# PCRF domain-containing protein: nanobody interface notes

The target is a PCRF domain-containing protein; the chain below may be a single domain of it. The binder is a nanobody, and the page follows changes to its side chains, one replacement at a time. Each design was built on the incumbent, the best design up to that point. The structures and the effects on binding are all computed: presumably sensible estimates from modelling, with nothing measured.

Target sequence: MTTIPVKKELLEELVDLKLKFLYDEIDKILAKWSYESPTQLLQDAKTGVLEEAEDDAITLKHLIDQREELFNLKRDWNNL

Starting nanobody: QVQLVESGGGLVQAGDSLRLACAASGIKFFMFQMGWFRQAPGKEREYIARISRGGRLTYYADSVKGRYTISRDNAKNTAYLQMNSLKPEDTANYYCAAGGLDVVLRSDNEALYWGQGTQVTVSS

Predicted starting complex, target first:
Amino acid sequence: MTTIPVKKELLEELVDLKLKFLYDEIDKILAKWSYESPTQLLQDAKTGVLEEAEDDAITLKHLIDQREELFNLKRDWNNL
Amino acid sequence: QVQLVESGGGLVQAGDSLRLACAASGIKFFMFQMGWFRQAPGKEREYIARISRGGRLTYYADSVKGRYTISRDNAKNTAYLQMNSLKPEDTANYYCAAGGLDVVLRSDNEALYWGQGTQVTVSS
Repeated sequence: MTTIPVKKELLEELVDLKLKFLYDEIDKILAKWSYESPTQLLQDAKTGVLEEAEDDAITLKHLIDQREELFNLKRDWNNL
Repeated sequence: QVQLVESGGGLVQAGDSLRLACAASGIKFFMFQMGWFRQAPGKEREYIARISRGGRLTYYADSVKGRYTISRDNAKNTAYLQMNSLKPEDTANYYCAAGGLDVVLRSDNEALYWGQGTQVTVSS
């Protein structure tokens, strides 16, 4: 495993840029289907209420998972 | 420190338009749902409008639907409220609010941050 030292401020900036991208992509999917709640869209795709959104729901779930991973990382930094 | 600063209020006549702005600092603006509320003298604070984090979804209270337009510019960390066809009953102190993650910003309980308010007075 190879690591390199980086300034915390640079890493935070990069994470914030990724978060901005993730939030925008989530917003695009929600707007496409006119949903306010990601949870509701995921549920409706899973139960067949909105079967045509299955591919977007998979993407949405992935985007949300990435967002949560980055939030966990930021939280860990603030506890150091 | 988080600050939401409203501007653009004033005294206008019925039928006029006003554009309010809410400048945000101290937060990652793109992470927050933004909303506008108002409070007329002697009344409870009233939800008016809210906008999704990316600006693509907007929602309005029935009392202002068709007359008000909420928007945001994430590059400028600013939310806006365009108010058209103003009526004397629109007279109120107008507040912007930021809602946290996974909430629907429809009442005071969902707001994490509030501005100080800007007064809009509509004379007949």

Residues are numbered sequentially along each chain as shown, not by an antibody scheme.

## The starting design and how it sits

The modelled nanobody lay against a helical face of the target running from Asp16 to Ala31, the loop after it (Ser34 to Ser37), and a later helix bearing Arg67 and Phe71. The site mixes acidic residues (Asp16, Asp24, Asp27, Glu36) with greasy or aromatic ones (Leu19, Tyr23, Leu30, Phe71).

All three binder loops took part. In CDR1, Lys28 paired with target Asp16, Phe30 lay over Leu19, Lys20 and Tyr23, and Met31 met Tyr23 and Phe71. In CDR2, Arg50 formed a salt bridge with Glu36, Ser52 hydrogen-bonded to Asp27, and Arg56 formed salt bridges with Asp24 and Asp27. Arg53 rested on Tyr23, Leu57 on Leu30 and Ala31, and Tyr59 on Glu36, while the backbone of Gly54 hydrogen-bonded to Asp27. In CDR3, Leu101 met Tyr23 and Phe71, Asp102 formed a salt bridge with Arg67 but sat near the like-charged Glu68, and Val104 touched Glu36.

## R56M

This replacement put methionine in place of Arg56 in CDR2. The arginine formed salt bridges with target Asp24 and Asp27, its backbone hydrogen-bonded to Asp27, and its side chain lay along Asp27, Lys28 and Ala31, with Lys28 an unfavorable like charge nearby.

R56M was predicted to render the binder much less potent at binding the target than the incumbent, so the starting design stayed in place. The model found no placement it could trust, so no new contacts can be described. A likely reason is charge: methionine is long enough to cover the surface but cannot pair with the two aspartates.

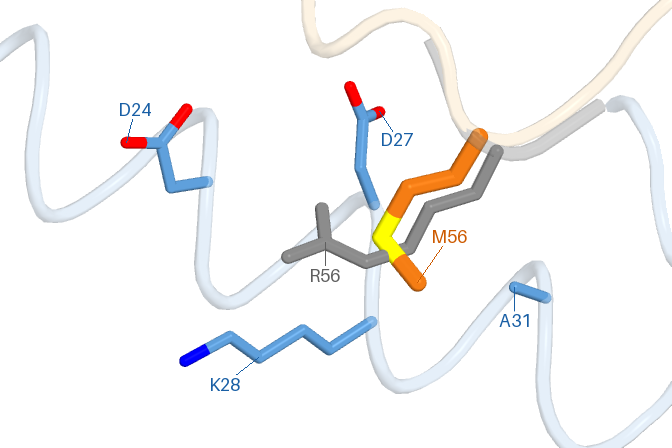
R56M, with the old side chain in gray, the new one in orange and target residues Asp24, Asp27, Lys28 and Ala31 in blue. The close-ups each come from a single predicted structure, whose polar contacts are dashed; the discussion ignores those that don't recur across predictions.

## Y59W

Tyr59, also in CDR2, lay against target Glu36. The replacement exchanged it for tryptophan, a larger aromatic.

With Y59W present, the binder's hold on the target was predicted to stay about the same, and the incumbent was kept. Trp59 still lay against Glu36. Elsewhere, Leu57 lost its contact with Leu30, and Asp102 was no longer close to Glu68. The extra aromatic surface apparently found nothing more to use at this spot.

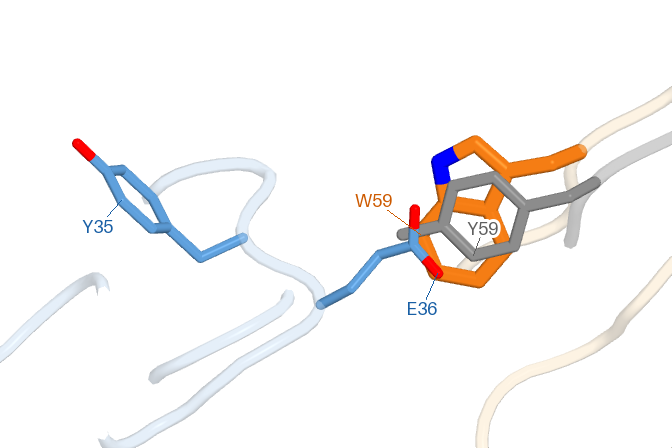
Y59W beside target residues Tyr35 and Glu36.

## L57Q

Leu57 sat in CDR2 against target Leu30 and Ala31, a small greasy patch. The replacement was glutamine, similar in length but polar.

Once L57Q was introduced, the nanobody became, by prediction, a far tighter binder, and it was carried forward as the new incumbent. Gln57 kept the contact with Ala31, gave up Leu30, and made a side-chain hydrogen bond to the backbone of Tyr35. Asp102 also no longer sat near the like-charged Glu68. The gain plausibly came from the new polar contact, which leucine could not make.

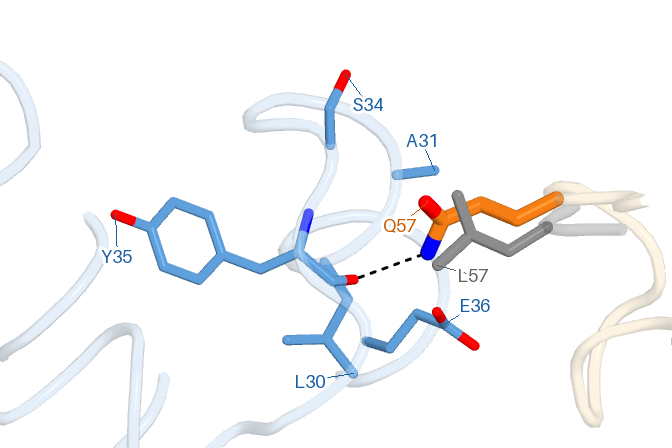
L57Q near target residues Leu30, Ala31, Ser34, Tyr35 and Glu36.

## S52Y

Ser52 in CDR2 made a hydrogen bond to target Asp27. This replacement kept a hydroxyl group but placed it on a large aromatic ring.

When S52Y was introduced, the complex with the target was predicted to be much weaker, and the L57Q design remained the incumbent. No dependable arrangement emerged for Tyr52, so its contacts are unknown. Size is the probable problem: tyrosine is far bulkier than serine.

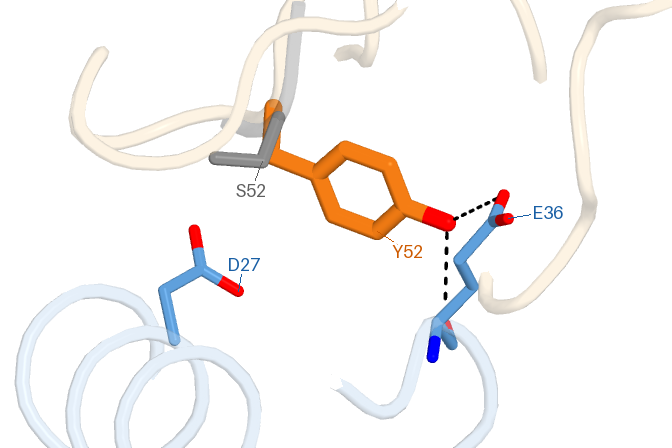
S52Y with target residues Asp27 and Glu36.

## S52T

The same serine, with its hydrogen bond to target Asp27, was next exchanged for threonine. Threonine also keeps the hydroxyl and adds only a methyl group.

S52T in the binder was likely a far poorer binder than the incumbent, which again stayed. As with tyrosine, the model could not settle the new interface. Since both replacements kept a hydroxyl and both were larger than serine, the position may have little room to spare, though without a reliable structure this remains a guess.

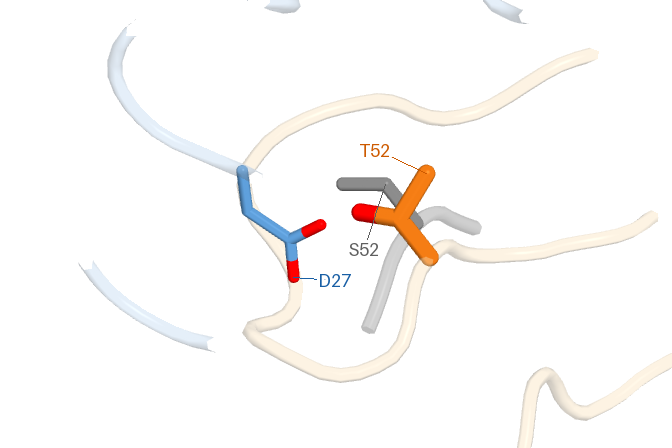
S52T with target residue Asp27.

## R106D

Arg106 lay in CDR3 at the edge of the interface, with only a faint contact to target Glu36. The replacement reversed its charge to aspartate.

For the R106D variant, binding to the target probably improved, and the design became the new incumbent, now carrying L57Q and R106D. Asp106 itself made no lasting contact with the target. The changes appeared at its neighbors: Leu101 now also met Pro38 and Arg67, and the side chain of Asp102 hydrogen-bonded to the backbone of Thr39. Any benefit therefore looks indirect; the contacts do not show why losing an arginine near an acidic residue should help.

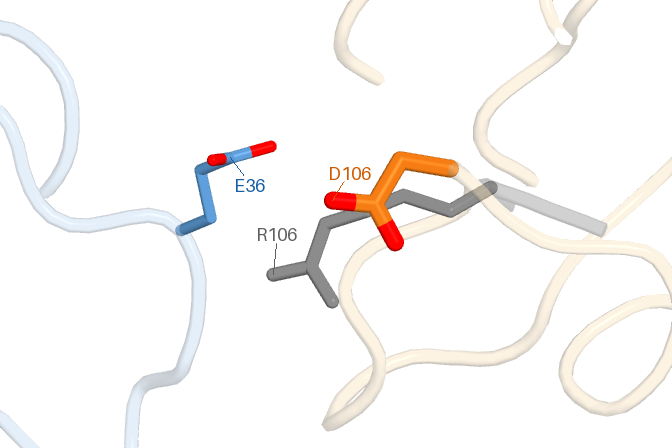
R106D at the interface edge, with target residue Glu36.

## K28L

Lys28 in CDR1 formed a salt bridge with target Asp16 and lay against it, with the like-charged Lys74 of the target close by. The replacement was leucine, which removed the charge and left a greasy side chain.

K28L was predicted to render the binder less potent at binding the target than the incumbent, so it was not kept. Leu28 still touched Asp16, but the salt bridge was gone. Losing that charge pairing probably cost more than was gained by relieving the repulsion from Lys74.

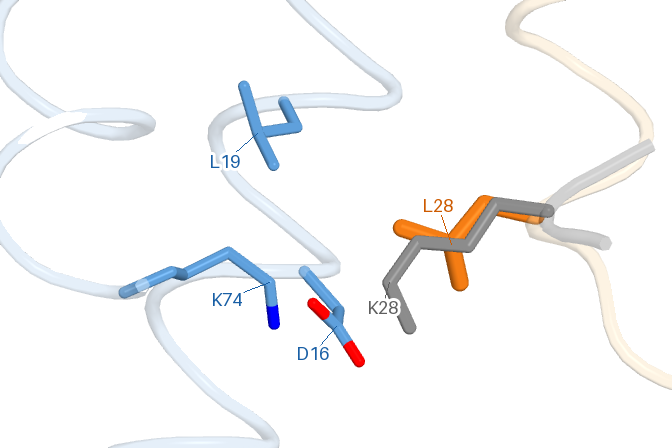
K28L near target residues Asp16, Leu19 and Lys74.

## R53V

Arg53 in CDR2 lay over target Tyr23, and its backbone hydrogen-bonded to Asp27. The replacement was valine, short and uncharged.

With R53V in place, the binder's hold on the target was predicted to tighten. It was carried forward, giving an incumbent with L57Q, R106D and R53V. Val53 rested on both Tyr23 and Asp27, although the backbone hydrogen bond was no longer seen. In CDR3, Leu101 gained contact with Ile26 and Asp102 with Pro38. A compact, uncharged side chain seems to suit the surface beside Tyr23.

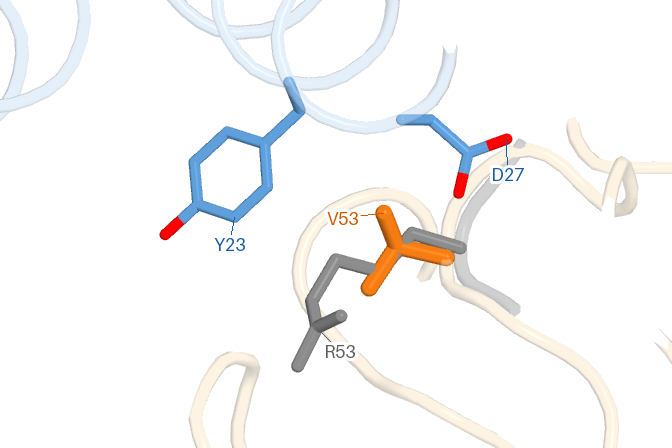
R53V over target residues Tyr23 and Asp27.

## L101P

Leu101 in CDR3 now reached target Tyr23, Ile26, Pro38 and Arg67. The replacement was proline, which is also nonpolar but smaller and more rigid.

Once L101P was introduced, the nanobody became, by prediction, a weaker binder, and the incumbent stayed. Pro101 touched only Tyr23. Next to it, Asp102 regained a salt bridge with Arg67 but lost its hydrogen bonds to Ser37 and Thr39. The likeliest cause is lost coverage, since the smaller side chain left most of leucine's contacts unfilled.

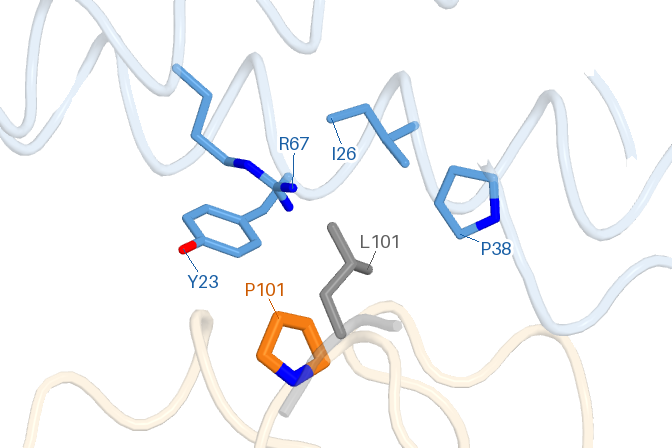
L101P among target residues Tyr23, Ile26, Pro38 and Arg67.

## G54F

Gly54 in CDR2 has no side chain; its backbone hydrogen-bonded to target Asp27. The replacement added a large aromatic ring.

When G54F was introduced, the modelled complex was no different in strength, near enough, and the incumbent was kept. Phe54 spread over Lys20, Tyr23, Asp24 and Asp27 and retained the backbone hydrogen bond. Val53 gained one to Asp27 as well. All this added contact brought no predicted gain, and the contacts do not say what offset it.

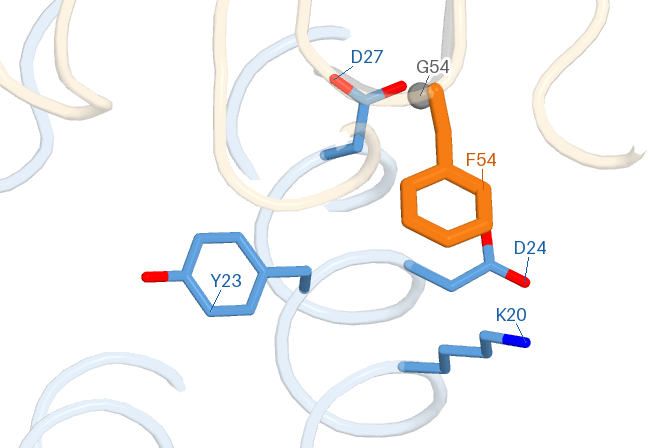
G54F near target residues Lys20, Tyr23, Asp24 and Asp27.

## F30Y

Phe30 in CDR1 lay over target Leu19, Lys20 and Tyr23. Tyrosine keeps the ring and adds a hydroxyl.

F30Y in the binder was likely on par with the incumbent, which stayed. Tyr30 held all the old contacts and added a hydrogen bond to Asp16, resting against that residue too. The aromatic ring was preserved, which may be why little changed; the extra hydrogen bond brought no visible advantage.

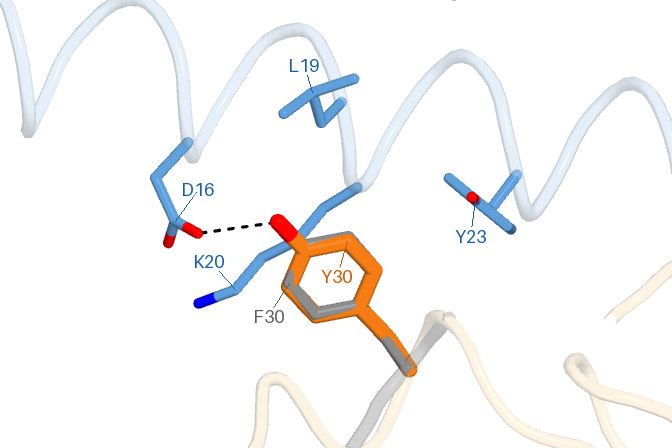
F30Y with target residues Asp16, Leu19, Lys20 and Tyr23.

## F30D

The same phenylalanine, covering target Leu19, Lys20 and Tyr23, was now exchanged for aspartate, which is small and negatively charged.

For the F30D variant, binding to the target probably deteriorated sharply, and the incumbent was retained. The model offered no trustworthy position for Asp30. The loss fits the removal of a greasy ring from a partly greasy patch, and a negative charge near Asp16 may not have helped.

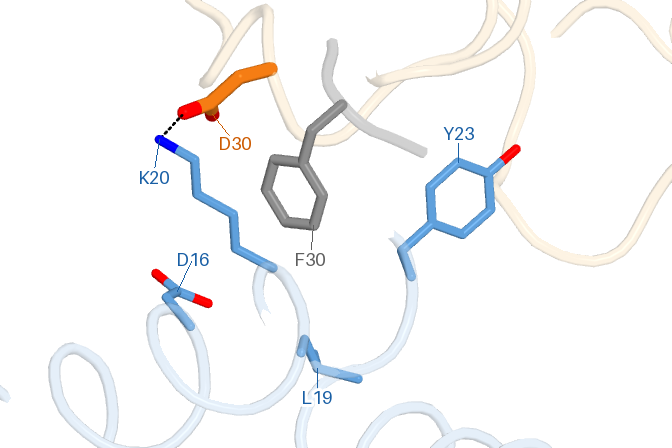
F30D with target residues Asp16, Leu19, Lys20 and Tyr23.

## R56T

In the incumbent, Arg56 formed salt bridges with target Asp24 and Asp27, and its side chain also hydrogen-bonded to the backbone of Asp24. Its backbone hydrogen-bonded to Asp27, and it lay along Asp27, Lys28 and Ala31. Threonine, short and uncharged but still polar, replaced it.

R56T was predicted to render the binder less potent at binding the target than the incumbent, and was not carried forward. Thr56 kept a cluster of hydrogen bonds to Asp27 but lost Asp24, Lys28 and Ala31. As with methionine here, the missing positive charge is the likely reason.

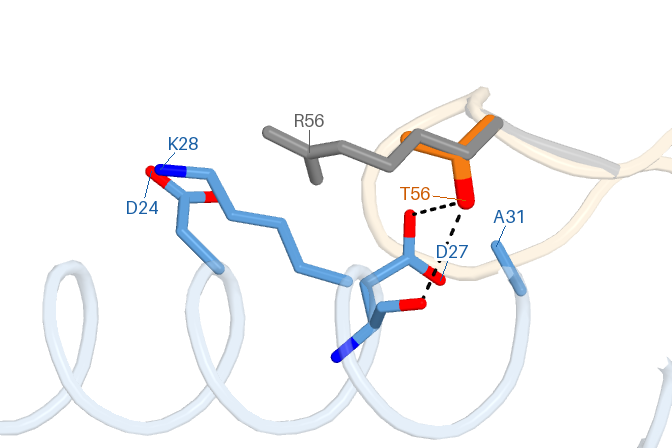
R56T near target residues Asp24, Asp27, Lys28 and Ala31.

## Y59V

Tyr59 still lay against target Glu36. This time the replacement was valine, which removed the ring altogether.

With Y59V present, the binder's hold on the target was predicted to remain about as it was, and the incumbent was unchanged. Val59 made only slight contact with Glu36, and Val104 in CDR3 lost its own contact there. Both a larger ring and no ring were tolerated at 59, so this side chain seems to contribute little.

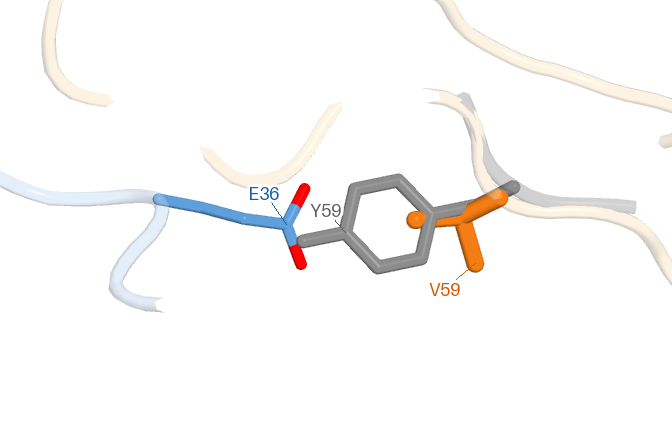
Y59V beside target residue Glu36.

## G54Y

Gly54, with its backbone hydrogen bond to target Asp27, was revisited with tyrosine. This differs from the earlier phenylalanine only by a hydroxyl group.

Once G54Y was introduced, the nanobody became, by prediction, a much weaker binder, and the incumbent held its place. Tyr54 rested on Tyr23 and Asp27, but the backbone hydrogen bond disappeared. Arg56 lost its hydrogen bonds to Asp24 and Asp27, and Asp102 lost the one to Ser37. This wider disturbance fits the decline, but why tyrosine caused it and phenylalanine did not is unclear.

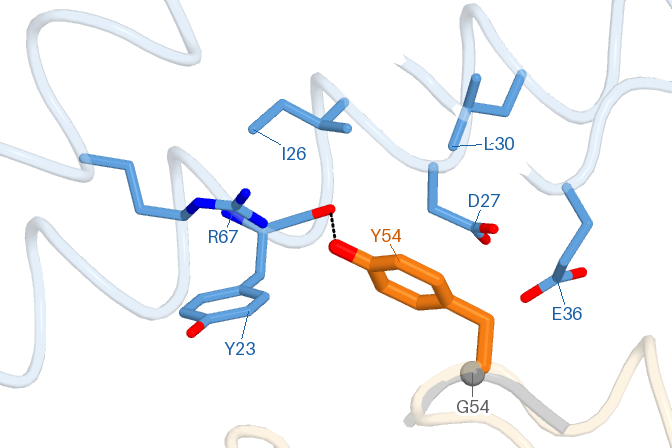
G54Y, with the old binder laid onto the new pose and target residues Tyr23, Ile26, Asp27, Leu30, Glu36 and Arg67 shown.

## V53T

Val53, introduced earlier, rested on target Tyr23 and Asp27. Threonine is close to it in size but carries a hydroxyl.

When V53T was introduced, the complex with the target was predicted to be essentially no different, so valine stayed in the incumbent. Thr53 kept Tyr23 and lost the contact with Asp27. The similar size of the two side chains probably explains the similar result.

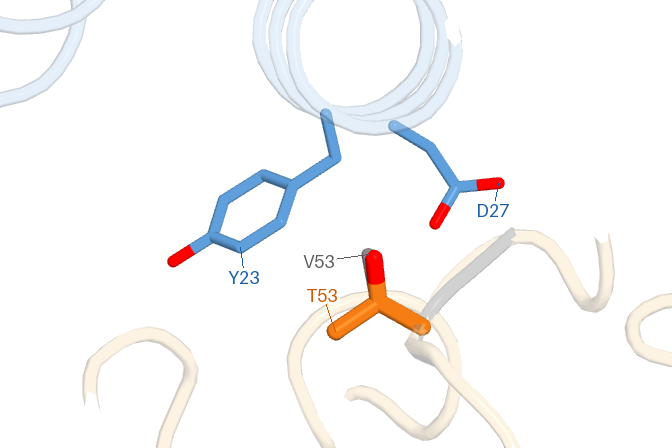
V53T over target residues Tyr23 and Asp27.

## L101Y

Leu101 reached target Tyr23, Ile26, Pro38 and Arg67. The replacement was tyrosine, larger and aromatic.

L101Y in the binder was likely about on par with the incumbent, which was kept. Tyr101 touched the same four residues, while Asp102 lost its hydrogen bonds to Ser37 and Thr39. Those bonds were also lost with proline, which fared worse, so keeping the broad coverage at 101 may be what mattered.

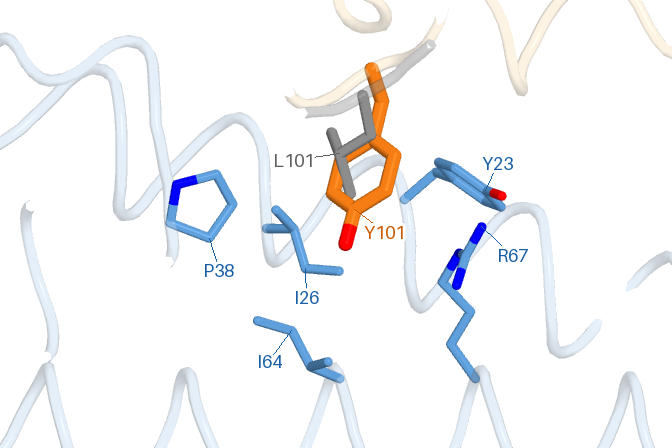
L101Y among target residues Tyr23, Ile26, Pro38, Ile64 and Arg67.

## F32Y

Phe32 in CDR1 made no lasting contact with the target. Tyrosine added a hydroxyl to the same ring.

For the F32Y variant, binding to the target probably persisted unchanged, and the incumbent stood. Tyr32 made no lasting contact either, which fits the flat result.

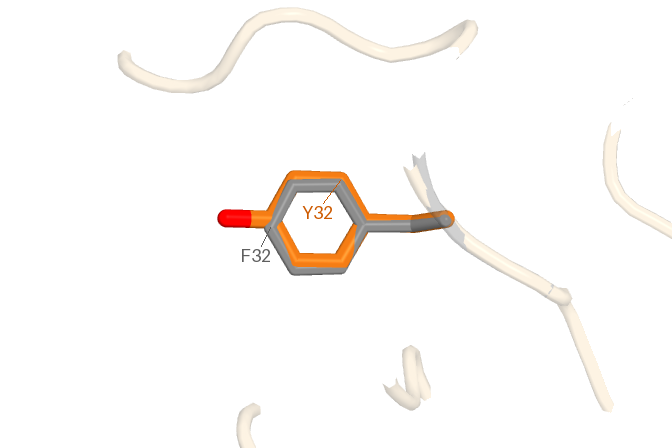
F32Y, where no target residue lies close enough to be drawn.

## The final design

The best design overall was the one carrying L57Q, R106D and R53V. It was predicted to bind far better than the starting nanobody, with a confidently modelled interface.

Final nanobody: QVQLVESGGGLVQAGDSLRLACAASGIKFFMFQMGWFRQAPGKEREYIARISVGGRQTYYADSVKGRYTISRDNAKNTAYLQMNSLKPEDTANYYCAAGGLDVVLDSDNEALYWGQGTQVTVSS

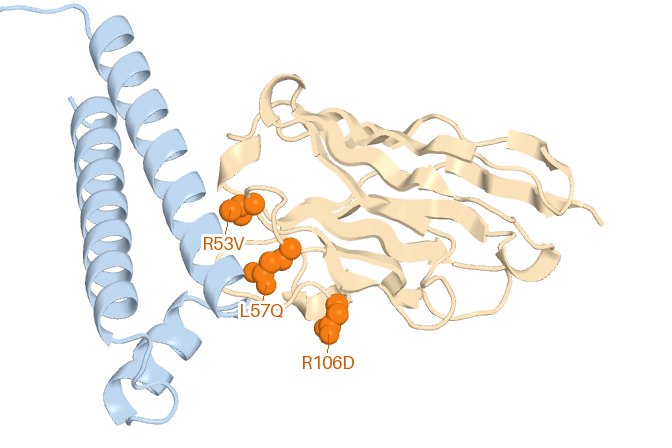
The whole final complex, with the target in pale blue, the binder in pale orange, and the changed side chains Val53, Gln57 and Asp106 as orange spheres.

## What this target wants from a binder

The predictions favor a positive charge facing the target's acidic helix. Arg56 served Asp24 and Asp27, and neither a greasy nor a small polar substitute matched it. Lys28 played a similar part opposite Asp16, though only leucine was tried there.

Beside these charges, the predictions favor an aromatic ring at 30, over Leu19, Lys20 and Tyr23; phenylalanine and tyrosine served equally, aspartate badly. At 101, a side chain broad enough to span Tyr23, Ile26, Pro38 and Arg67 is favored, whether leucine or tyrosine, over the smaller proline.

Around Asp27, small is safer. Serine at 52 outperformed both larger hydroxyl residues, and short, uncharged valine or threonine suited 53. Glycine at 54 is the cautious choice, since phenylalanine gained nothing and tyrosine did harm. At 57, glutamine, able to reach the backbone of Tyr35, was favored over leucine.

Position 59 tolerated varied side chains, and 32 accepted the one change tried. Aspartate was favored over arginine at 106, but without a direct contact to explain it, that lesson is less secure. More contact alone was no guide to a better prediction: the extra contacts of Phe54 and Tyr30 brought no gain.